This site asks an antibody to cover small, mostly nonpolar side chains on a helix and a neighbouring strand while also accommodating the arginine, lysine, glutamate and glutamine around them. Burying hydrophobic surface is generally favorable, but any polar group buried along with it needs a partner to replace the water it loses.

The target is a pilus formation protein N-terminal domain-containing protein from Pseudomonadota, possibly just one domain of it: MLLPAAAQAQGTPRNFPESALRGKLVVTLPPHVTLNGKPDRLSPGARIHDTANLLVLSGGLVNQELVVNYVRDGHGLIHEVWILTPQEAALKRPVKPT

The starting binder is an antibody Fv: VH: EVQLQESGPSLVKPSQTLSLTCSVTGDSITDGLWNWIRKFPGNKLEYMGYITSEDITDYNPSLESRISITRDTSKNQYYLQLNSVTTEDTATYFCARLDWKGTNIYWGQGTTLTVSS VL: QAVVTQESALTTSPGETVTLTCRSSTGAVTTSHQVNWVQEKPDHLFTGLIGGTSIRLPGVPARFSGSLIGDKAALTITGAQTEDEAIYFCALIYLNFWVFGGGTKLTVL

The two are predicted to dock like this:
């Protein structure tokens, strides 16, 4: 059945890695950010995707409060970020067990 | 069927805080995305912000210094607070729910709020 | 910032096909704008019609369709009915918020 694929091409939430976490990101002075109000950092090669899934520069996002899904690298730095549409933000993300 | 009902005062004085309640029936606010939208005199609509099922909020930048959206899952309600109102905040206020699977928007009936001396 | 522009008013007759448009001040409207169309009837009754540019929402009559035409988003009503007389708003996403158009008053004779 191919009908769901056509519907998913428009207005459909992206698929995110299962390891992705949800948070509120503010770029302060790249590579410095806050995540959920706490100081944090982007990795040197961090990628930030806008709601159209296009890459955007962190310098263009300074002082904007962004609802995101994100993944950290092996050093604990924020490595991949997706700025969410309202539809995507309505989806729950699994809380990562500690 | 999801239903949303706004409640709160119909009149607020300038410089005061506007507080509105959205009561939700037919679905739980523990799921979905819960919004506030207002319609000004002259038919202009403004998207104000939302709260998620995980208490993450996102606000229109034009309102960010004055707006707060909160919820109480035990009452199945969510709330709008707008500080330091002026006559420019006179509008009909709507709560609205966005379905995570698609684009289905369930609108409340609206409540008119006047800011006047 | 971005301004979303719609026709202020359109008139049609029962059975006619009418198309409402929605233009972005920033350039061509694309699927990335995730266009939404909503209907307002006289007593502040808002109903979602189209989401994601072209996806008809549950319970919305089949005569309503959404598309992109040229650089604009479009809502087409094929075989308009008298109960379709309403104000129609489009909304486009810019970064993380919807921006509404000014609304089109559709009169059905």

All structures and outcomes here are computed predictions, and none has been tested experimentally. Binder residues carry H: or L: for the heavy or light chain, target residues have no prefix, and numbering runs sequentially along each chain. Each variant is built on and compared with the parent sequence, meaning the best design up to that point.

## Variant 1: H:T52W

H:T52W replaces a CDR-H2 threonine that only grazes Ala89 on the target helix. Predicted binding deteriorates relative to the parent sequence. The model cannot place this variant reliably, so there are no new contacts to interpret. An indole may simply need more room than this position offers.

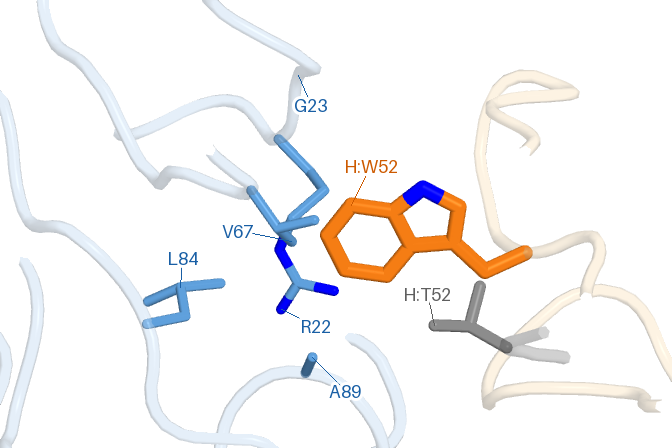
H:T52W near Val67, Leu84 and Ala89, with the old side chain in gray, the new one in orange and target residues in blue. In every panel, a dashed line is a polar contact in that particular model; some don't hold up in repeat predictions, and the text doesn't count them.

## Variant 2: L:Q34A and L:I93G

L:Gln34 in CDR-L1 lies against Gly11 and Thr85, and L:Ile93 in CDR-L3 against Pro86. Replacing them with alanine and glycine may render the binder less potent, according to the prediction. No dependable pose emerges. Both replacements remove bulk beside the start of the helix, plausibly leaving a gap, but their effects cannot be separated.

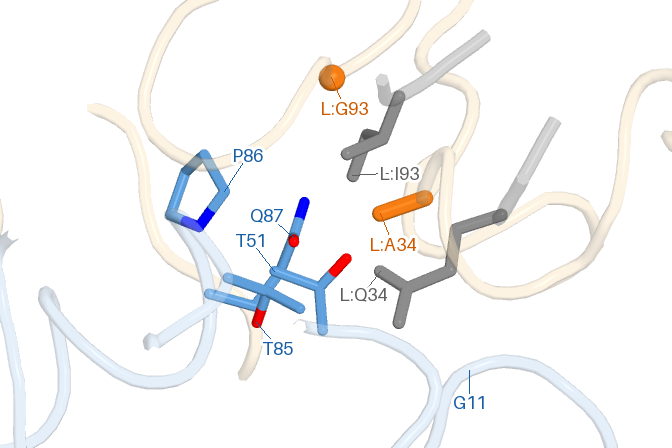
L:Q34A and L:I93G with Gly11, Thr85 and Pro86.

## Variant 3: H:E54M

H:Glu54 in CDR-H2 rests on Lys92 and hydrogen-bonds to the Arg93 backbone. If the binder is given H:E54M, it will likely bind worse in the model. The pose becomes uncertain. Methionine could still lie along a lysine, but it is uncharged and a poor hydrogen-bond acceptor, which suggests that the carboxylate matters in this basic region.

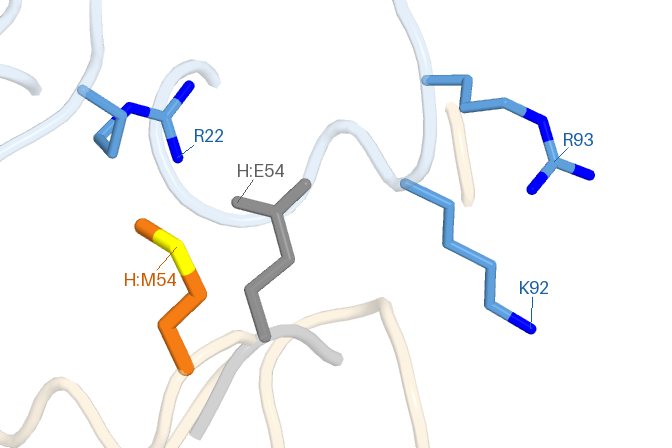
H:E54M among Arg22, Lys92 and Arg93.

## Variant 4: L:S54D

L:Ser54 in CDR-L2 hydrogen-bonds to Gln10. Adding L:S54D should make little difference to predicted binding. The aspartate finds no consistent partner, so the original bond seems dispensable, perhaps because water can substitute for it. The starting design remains the parent sequence.

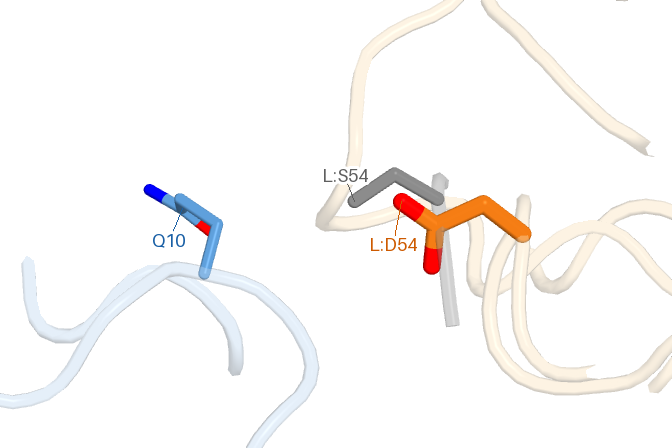
L:S54D beside Gln10.

## Variant 5: H:D58I

H:Asp58 in CDR-H2 sits against Val67 on the target strand. Introducing H:D58I is predicted to raise binding by a large margin, and this becomes the parent sequence.

The isoleucine covers Glu65, Leu66 and Val67. The likely benefit is twofold: hydrocarbon now meets hydrocarbon, and a negative charge disappears from the vicinity of Glu65. The surroundings adjust too, with H:Tyr50 shifting from Ala89 to Val67, L:Gln34 hydrogen-bonding to Gln87, and L:Asn96 to the Val67 backbone.

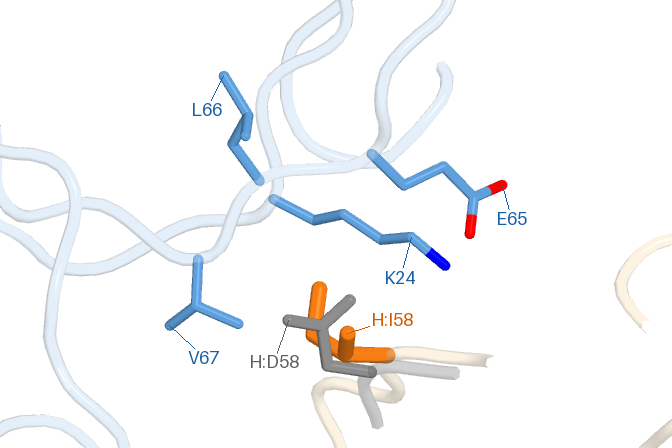
H:D58I with Glu65, Leu66 and Val67.

## Variant 6: H:L33S and H:I58M

H:Leu33 in CDR-H1 spans Pro86, Ala89 and Ala90, while H:Ile58 covers Glu65 through Val67. For H:L33S with H:I58M, the model expects binding to fall.

The serine retains only Ala90 and the methionine only Val67. H:Tyr50 and H:Thr52 pick up helix contacts, apparently without making up the difference. Thinner nonpolar coverage is a reasonable explanation, though either replacement could be responsible.

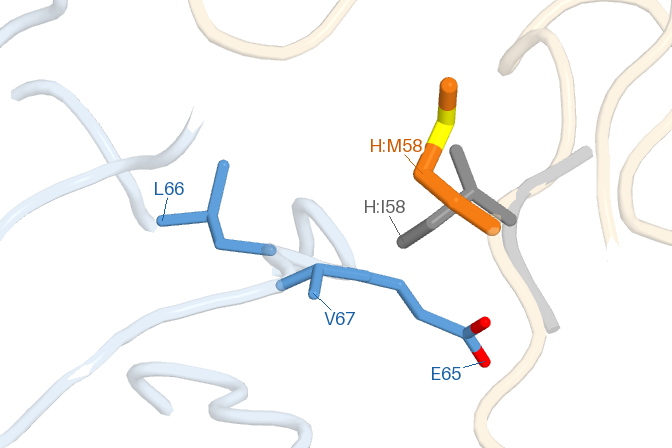
H:I58M beside Glu65, Leu66 and Val67.

## Variant 7: H:S53G

H:Ser53 in CDR-H2 makes only slight contact with Lys92. With H:S53G, predicted binding persists essentially unchanged, and the parent sequence stays. Glycine has no lasting contact, while neighbouring H:Glu54 settles against Lys92. The serine hydroxyl probably contributes little.

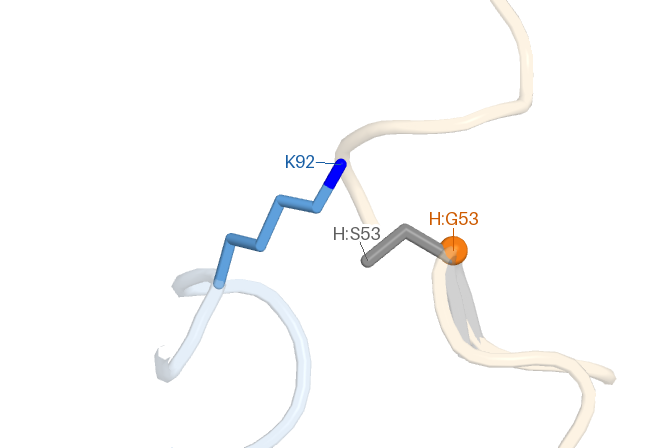
H:S53G next to Lys92.

## Variant 8: L:N96W

L:Asn96 in CDR-L3 touches Leu66 and Val67 and hydrogen-bonds to the backbones of Val67 and Leu84. L:N96W may render the binder less potent, as modelled.

The tryptophan lies on Gln64 and Leu66 but makes neither backbone bond, and L:Leu95 loses Ile83. A small amide can both donate and accept hydrogen bonds, which seems to suit this stretch of backbone better than a bulky ring.

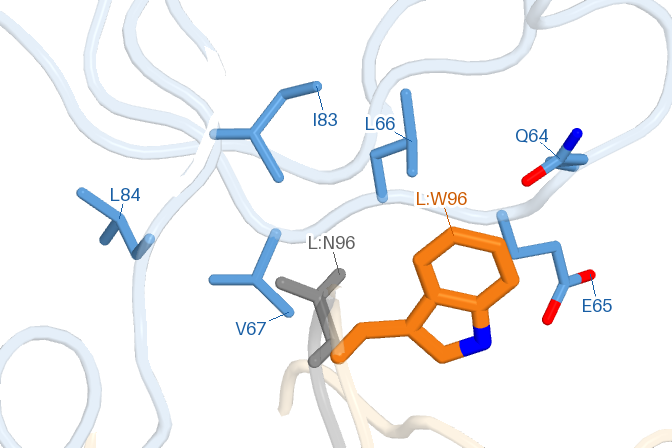
L:N96W with Gln64, Leu66, Val67 and Leu84.

## Variant 9: H:Y50F and H:E54R

In CDR-H2, H:Tyr50 contacts Val67, and H:Glu54 now forms a salt bridge with Arg22 alongside its Arg93 backbone bond. Given H:Y50F and H:E54R, the binder will likely bind far worse in the model.

No trustworthy pose results. Placing a positive charge among Arg22, Lys92 and Arg93 is the obvious suspect, consistent with the methionine result. The lost tyrosine hydroxyl is not tested separately and may contribute.

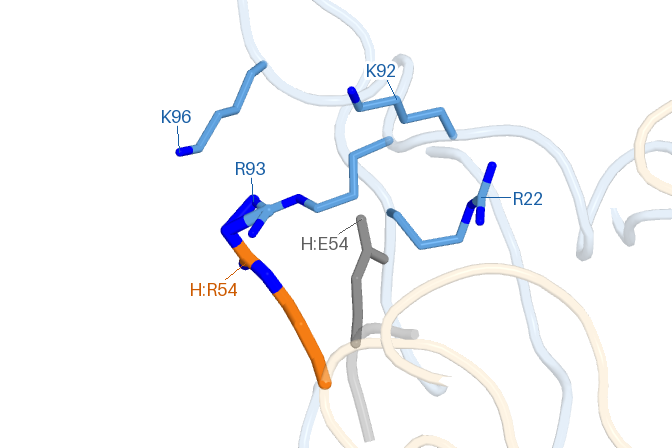
H:E54R with Arg22, Lys92 and Arg93.

## Variant 10: H:I56Y and L:T31K

H:Ile56 in CDR-H2 lies along Arg22, Gly23 and Lys24, while L:Thr31 in CDR-L1 just brushes Gln10. Adding H:I56Y and L:T31K should make predicted binding weaker.

The tyrosine keeps those neighbours, reaches Val95 and hydrogen-bonds to the Arg22 backbone, and the lysine rests against Gln10. Elsewhere, H:Tyr50 leaves Val67 and the bond from L:Gln34 to Gln87 disappears. The local contacts do not explain the decline, and neither replacement can be singled out.

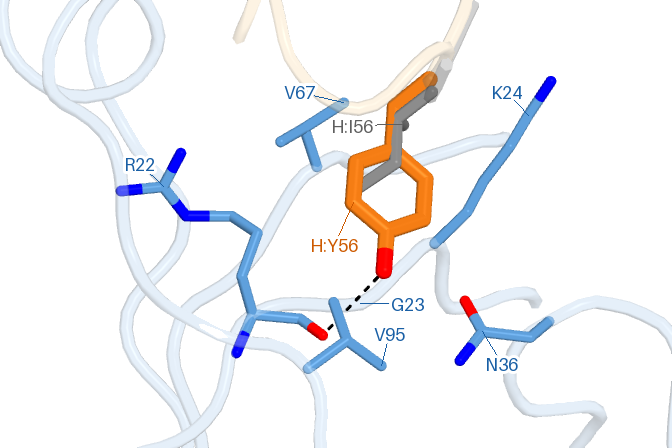
H:I56Y with Arg22, Gly23, Lys24 and Val95.

## Variant 11: L:Q34L

L:Gln34 now contacts Thr85 and Gln87, hydrogen-bonding to the latter. Introducing L:Q34L is predicted to raise binding, and the replacement joins the parent sequence.

Leucine gives up the hydrogen bond and nestles against Gln10 and Pro86. The proline ring presumably favors a nonpolar neighbour, and leucine supplies similar bulk without the cost of stripping water from an amide.

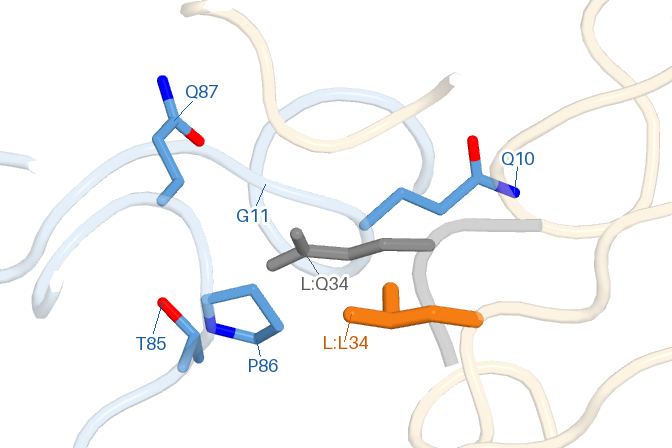
L:Q34L with Gln10, Thr85, Pro86 and Gln87.

## Variant 12: L:L34G

L:L34G removes the side chain now touching Gln10 and Pro86. The model expects binding to fall. Glycine keeps no regular contact, and hydrogen bonds gained from H:Thr57 to Lys24 and from L:Ser54 to Gln10 do not appear to compensate. This suggests that leucine helps by filling space, beyond merely displacing a polar group.

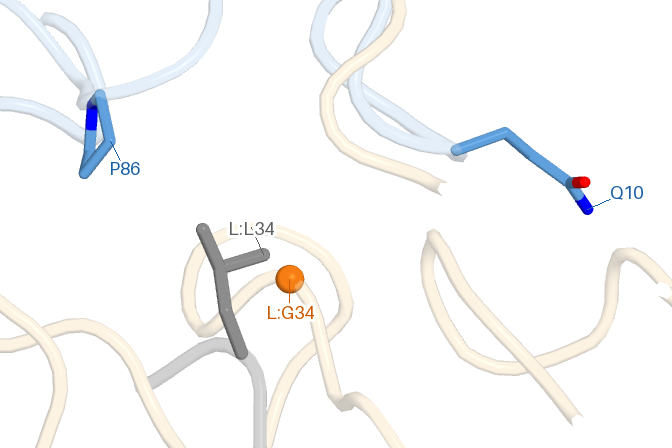
L:L34G near Gln10 and Pro86.

## Variant 13: H:S53P and L:I93F

In this parent sequence, H:Ser53 touches Lys92 and L:Ile93 touches Pro86. With H:S53P and L:I93F, predicted binding improves greatly, and both are carried forward.

The proline contacts Ala90 and Lys92, and the phenylalanine bridges Thr51 and Pro86. H:Thr52 gains Val67, while L:Asn96 moves its backbone bond from Val67 to Glu65. Proline may stiffen CDR-H2 while adding surface that serine and glycine lack, and aromatic rings often sit well against prolines such as Pro86. This variant cannot divide the credit.

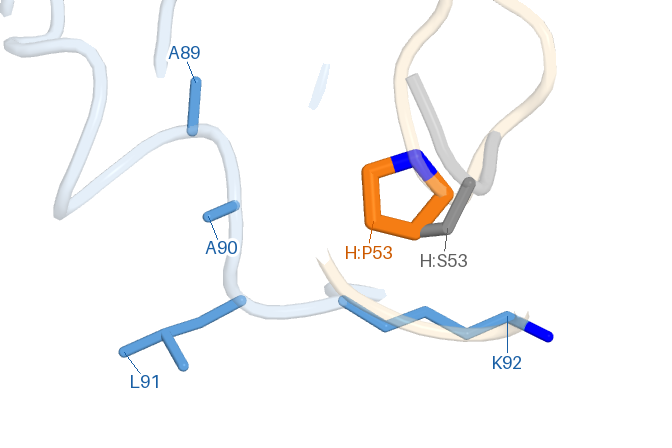
H:S53P with Ala90 and Lys92.

## Variant 14: L:F93S and L:L95N

In CDR-L3, L:Phe93 covers Thr51 and Pro86, and L:Leu95 rests on Ile83. L:F93S with L:L95N may render the binder far less potent, the model indicates.

The serine hardly reaches Pro86. The asparagine still contacts Ile83, adds Leu66 and hydrogen-bonds to Gln64, but H:Thr52 loses Val67 and H:Asp99 loses Pro86. Turning two hydrophobic side chains polar probably costs more than the new bonds return, with the share of each unknown.

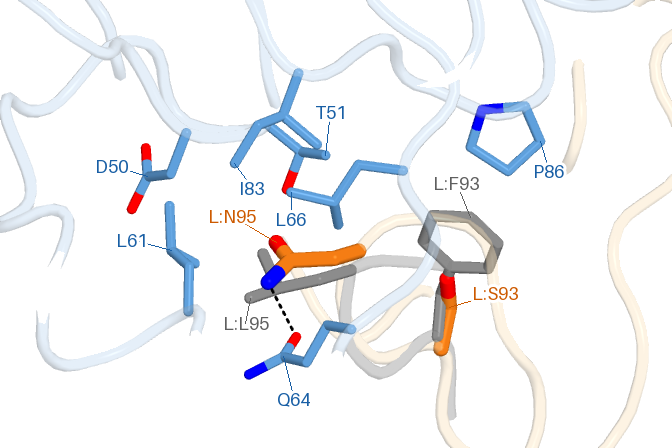
L:F93S and L:L95N with Thr51, Gln64, Ile83 and Pro86.

## Variant 15: H:E54R and H:I56T

H:Glu54 pairs with Arg22, bonds to the Arg93 backbone and touches Lys92 and Val95, while H:Ile56 lies along Arg22 through Lys24. Given H:E54R and H:I56T, the binder will likely bind far worse in the model.

The pose is again unreliable. Both variants containing this arginine fare very poorly, which strengthens the case for charge repulsion, although the smaller, polar threonine may also cost packing.

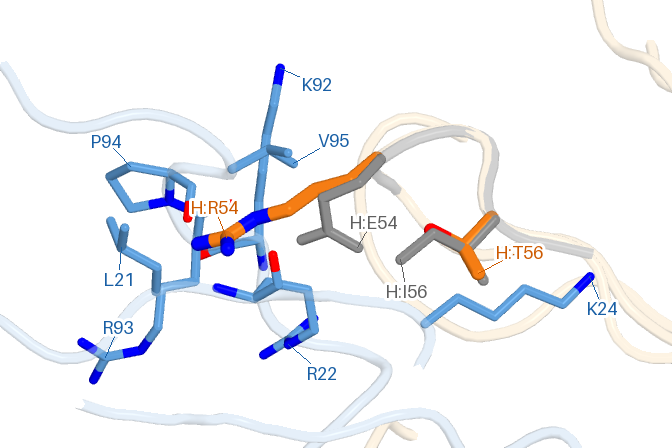
H:E54R and H:I56T, overlaid on the parent sequence's pose, with Arg22, Lys24, Lys92 and Arg93.

## Variant 16: L:T53S and L:F93I

L:Thr53 in CDR-L2 hydrogen-bonds to Gln10, and L:Phe93 spans Thr51 and Pro86. Adding L:T53S and L:F93I should make predicted binding weaker.

The serine has no stable contact, and the isoleucine keeps Pro86 but loses Thr51. L:Asn96 regains backbone bonds to Val67 and Leu84, while H:Asp99 leaves the helix. The result fits a useful role for the phenylalanine, but the lost Gln10 bond prevents a firm assignment.

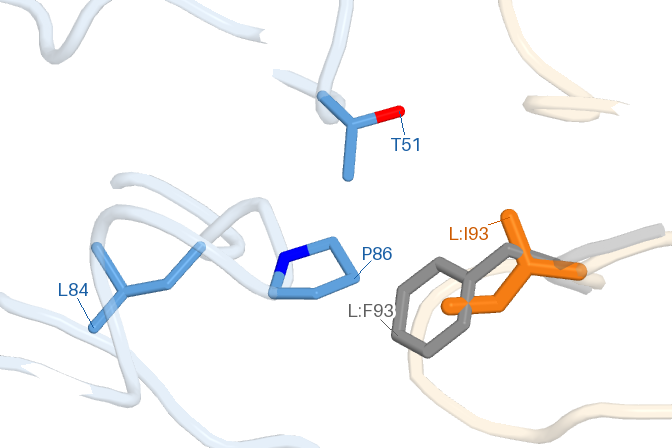
L:F93I with Thr51 and Pro86.

## What the target wants

The best design is variant 13, carrying H:S53P, H:D58I, L:Q34L and L:I93F. It has a confidently modelled interface and is predicted to bind far better than the start.

Its sequence: VH: EVQLQESGPSLVKPSQTLSLTCSVTGDSITDGLWNWIRKFPGNKLEYMGYITPEDITIYNPSLESRISITRDTSKNQYYLQLNSVTTEDTATYFCARLDWKGTNIYWGQGTTLTVSS VL: QAVVTQESALTTSPGETVTLTCRSSTGAVTTSHLVNWVQEKPDHLFTGLIGGTSIRLPGVPARFSGSLIGDKAALTITGAQTEDEAIYFCALFYLNFWVFGGGTKLTVL

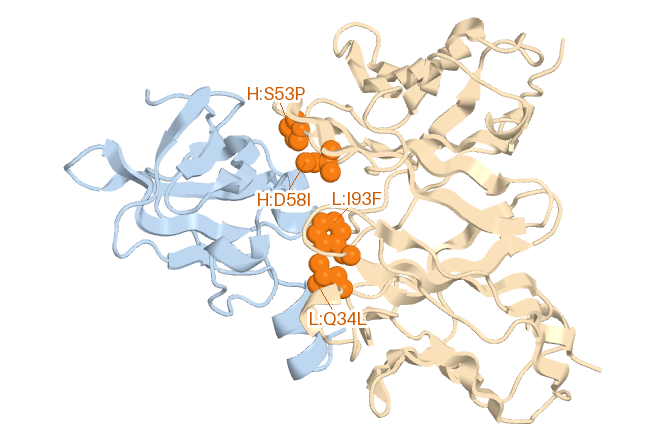
The final complex, with the target pale blue, the binder pale orange and the side chains that differ from the start as orange spheres.

The predictions favor close nonpolar coverage of two patches. Around Pro86, Ala89 and Ala90, that means L:Leu34, L:Phe93, H:Leu33 and H:Pro53, supported by L:Trp98. At Val67, it means H:Ile58 alongside H:Tyr50 and H:Thr52, with L:Leu95 on Ile83 and H:Ile56 along Arg22 through Lys24. The isoleucine at H:58 and leucine at L:34 have the clearest support, since each is tested alone.

Polar side chains are favored where they have specific partners: an acid at H:54 facing Arg22 and the Arg93 backbone, and a small amide at L:96 for the target's backbone. The serine hydroxyls at H:53 and L:54 appear expendable.

The predictions argue against a neutral or positive replacement at H:54, an acid at H:58, tryptophan at H:52 or L:96, and shrinking the side chains that surround Pro86.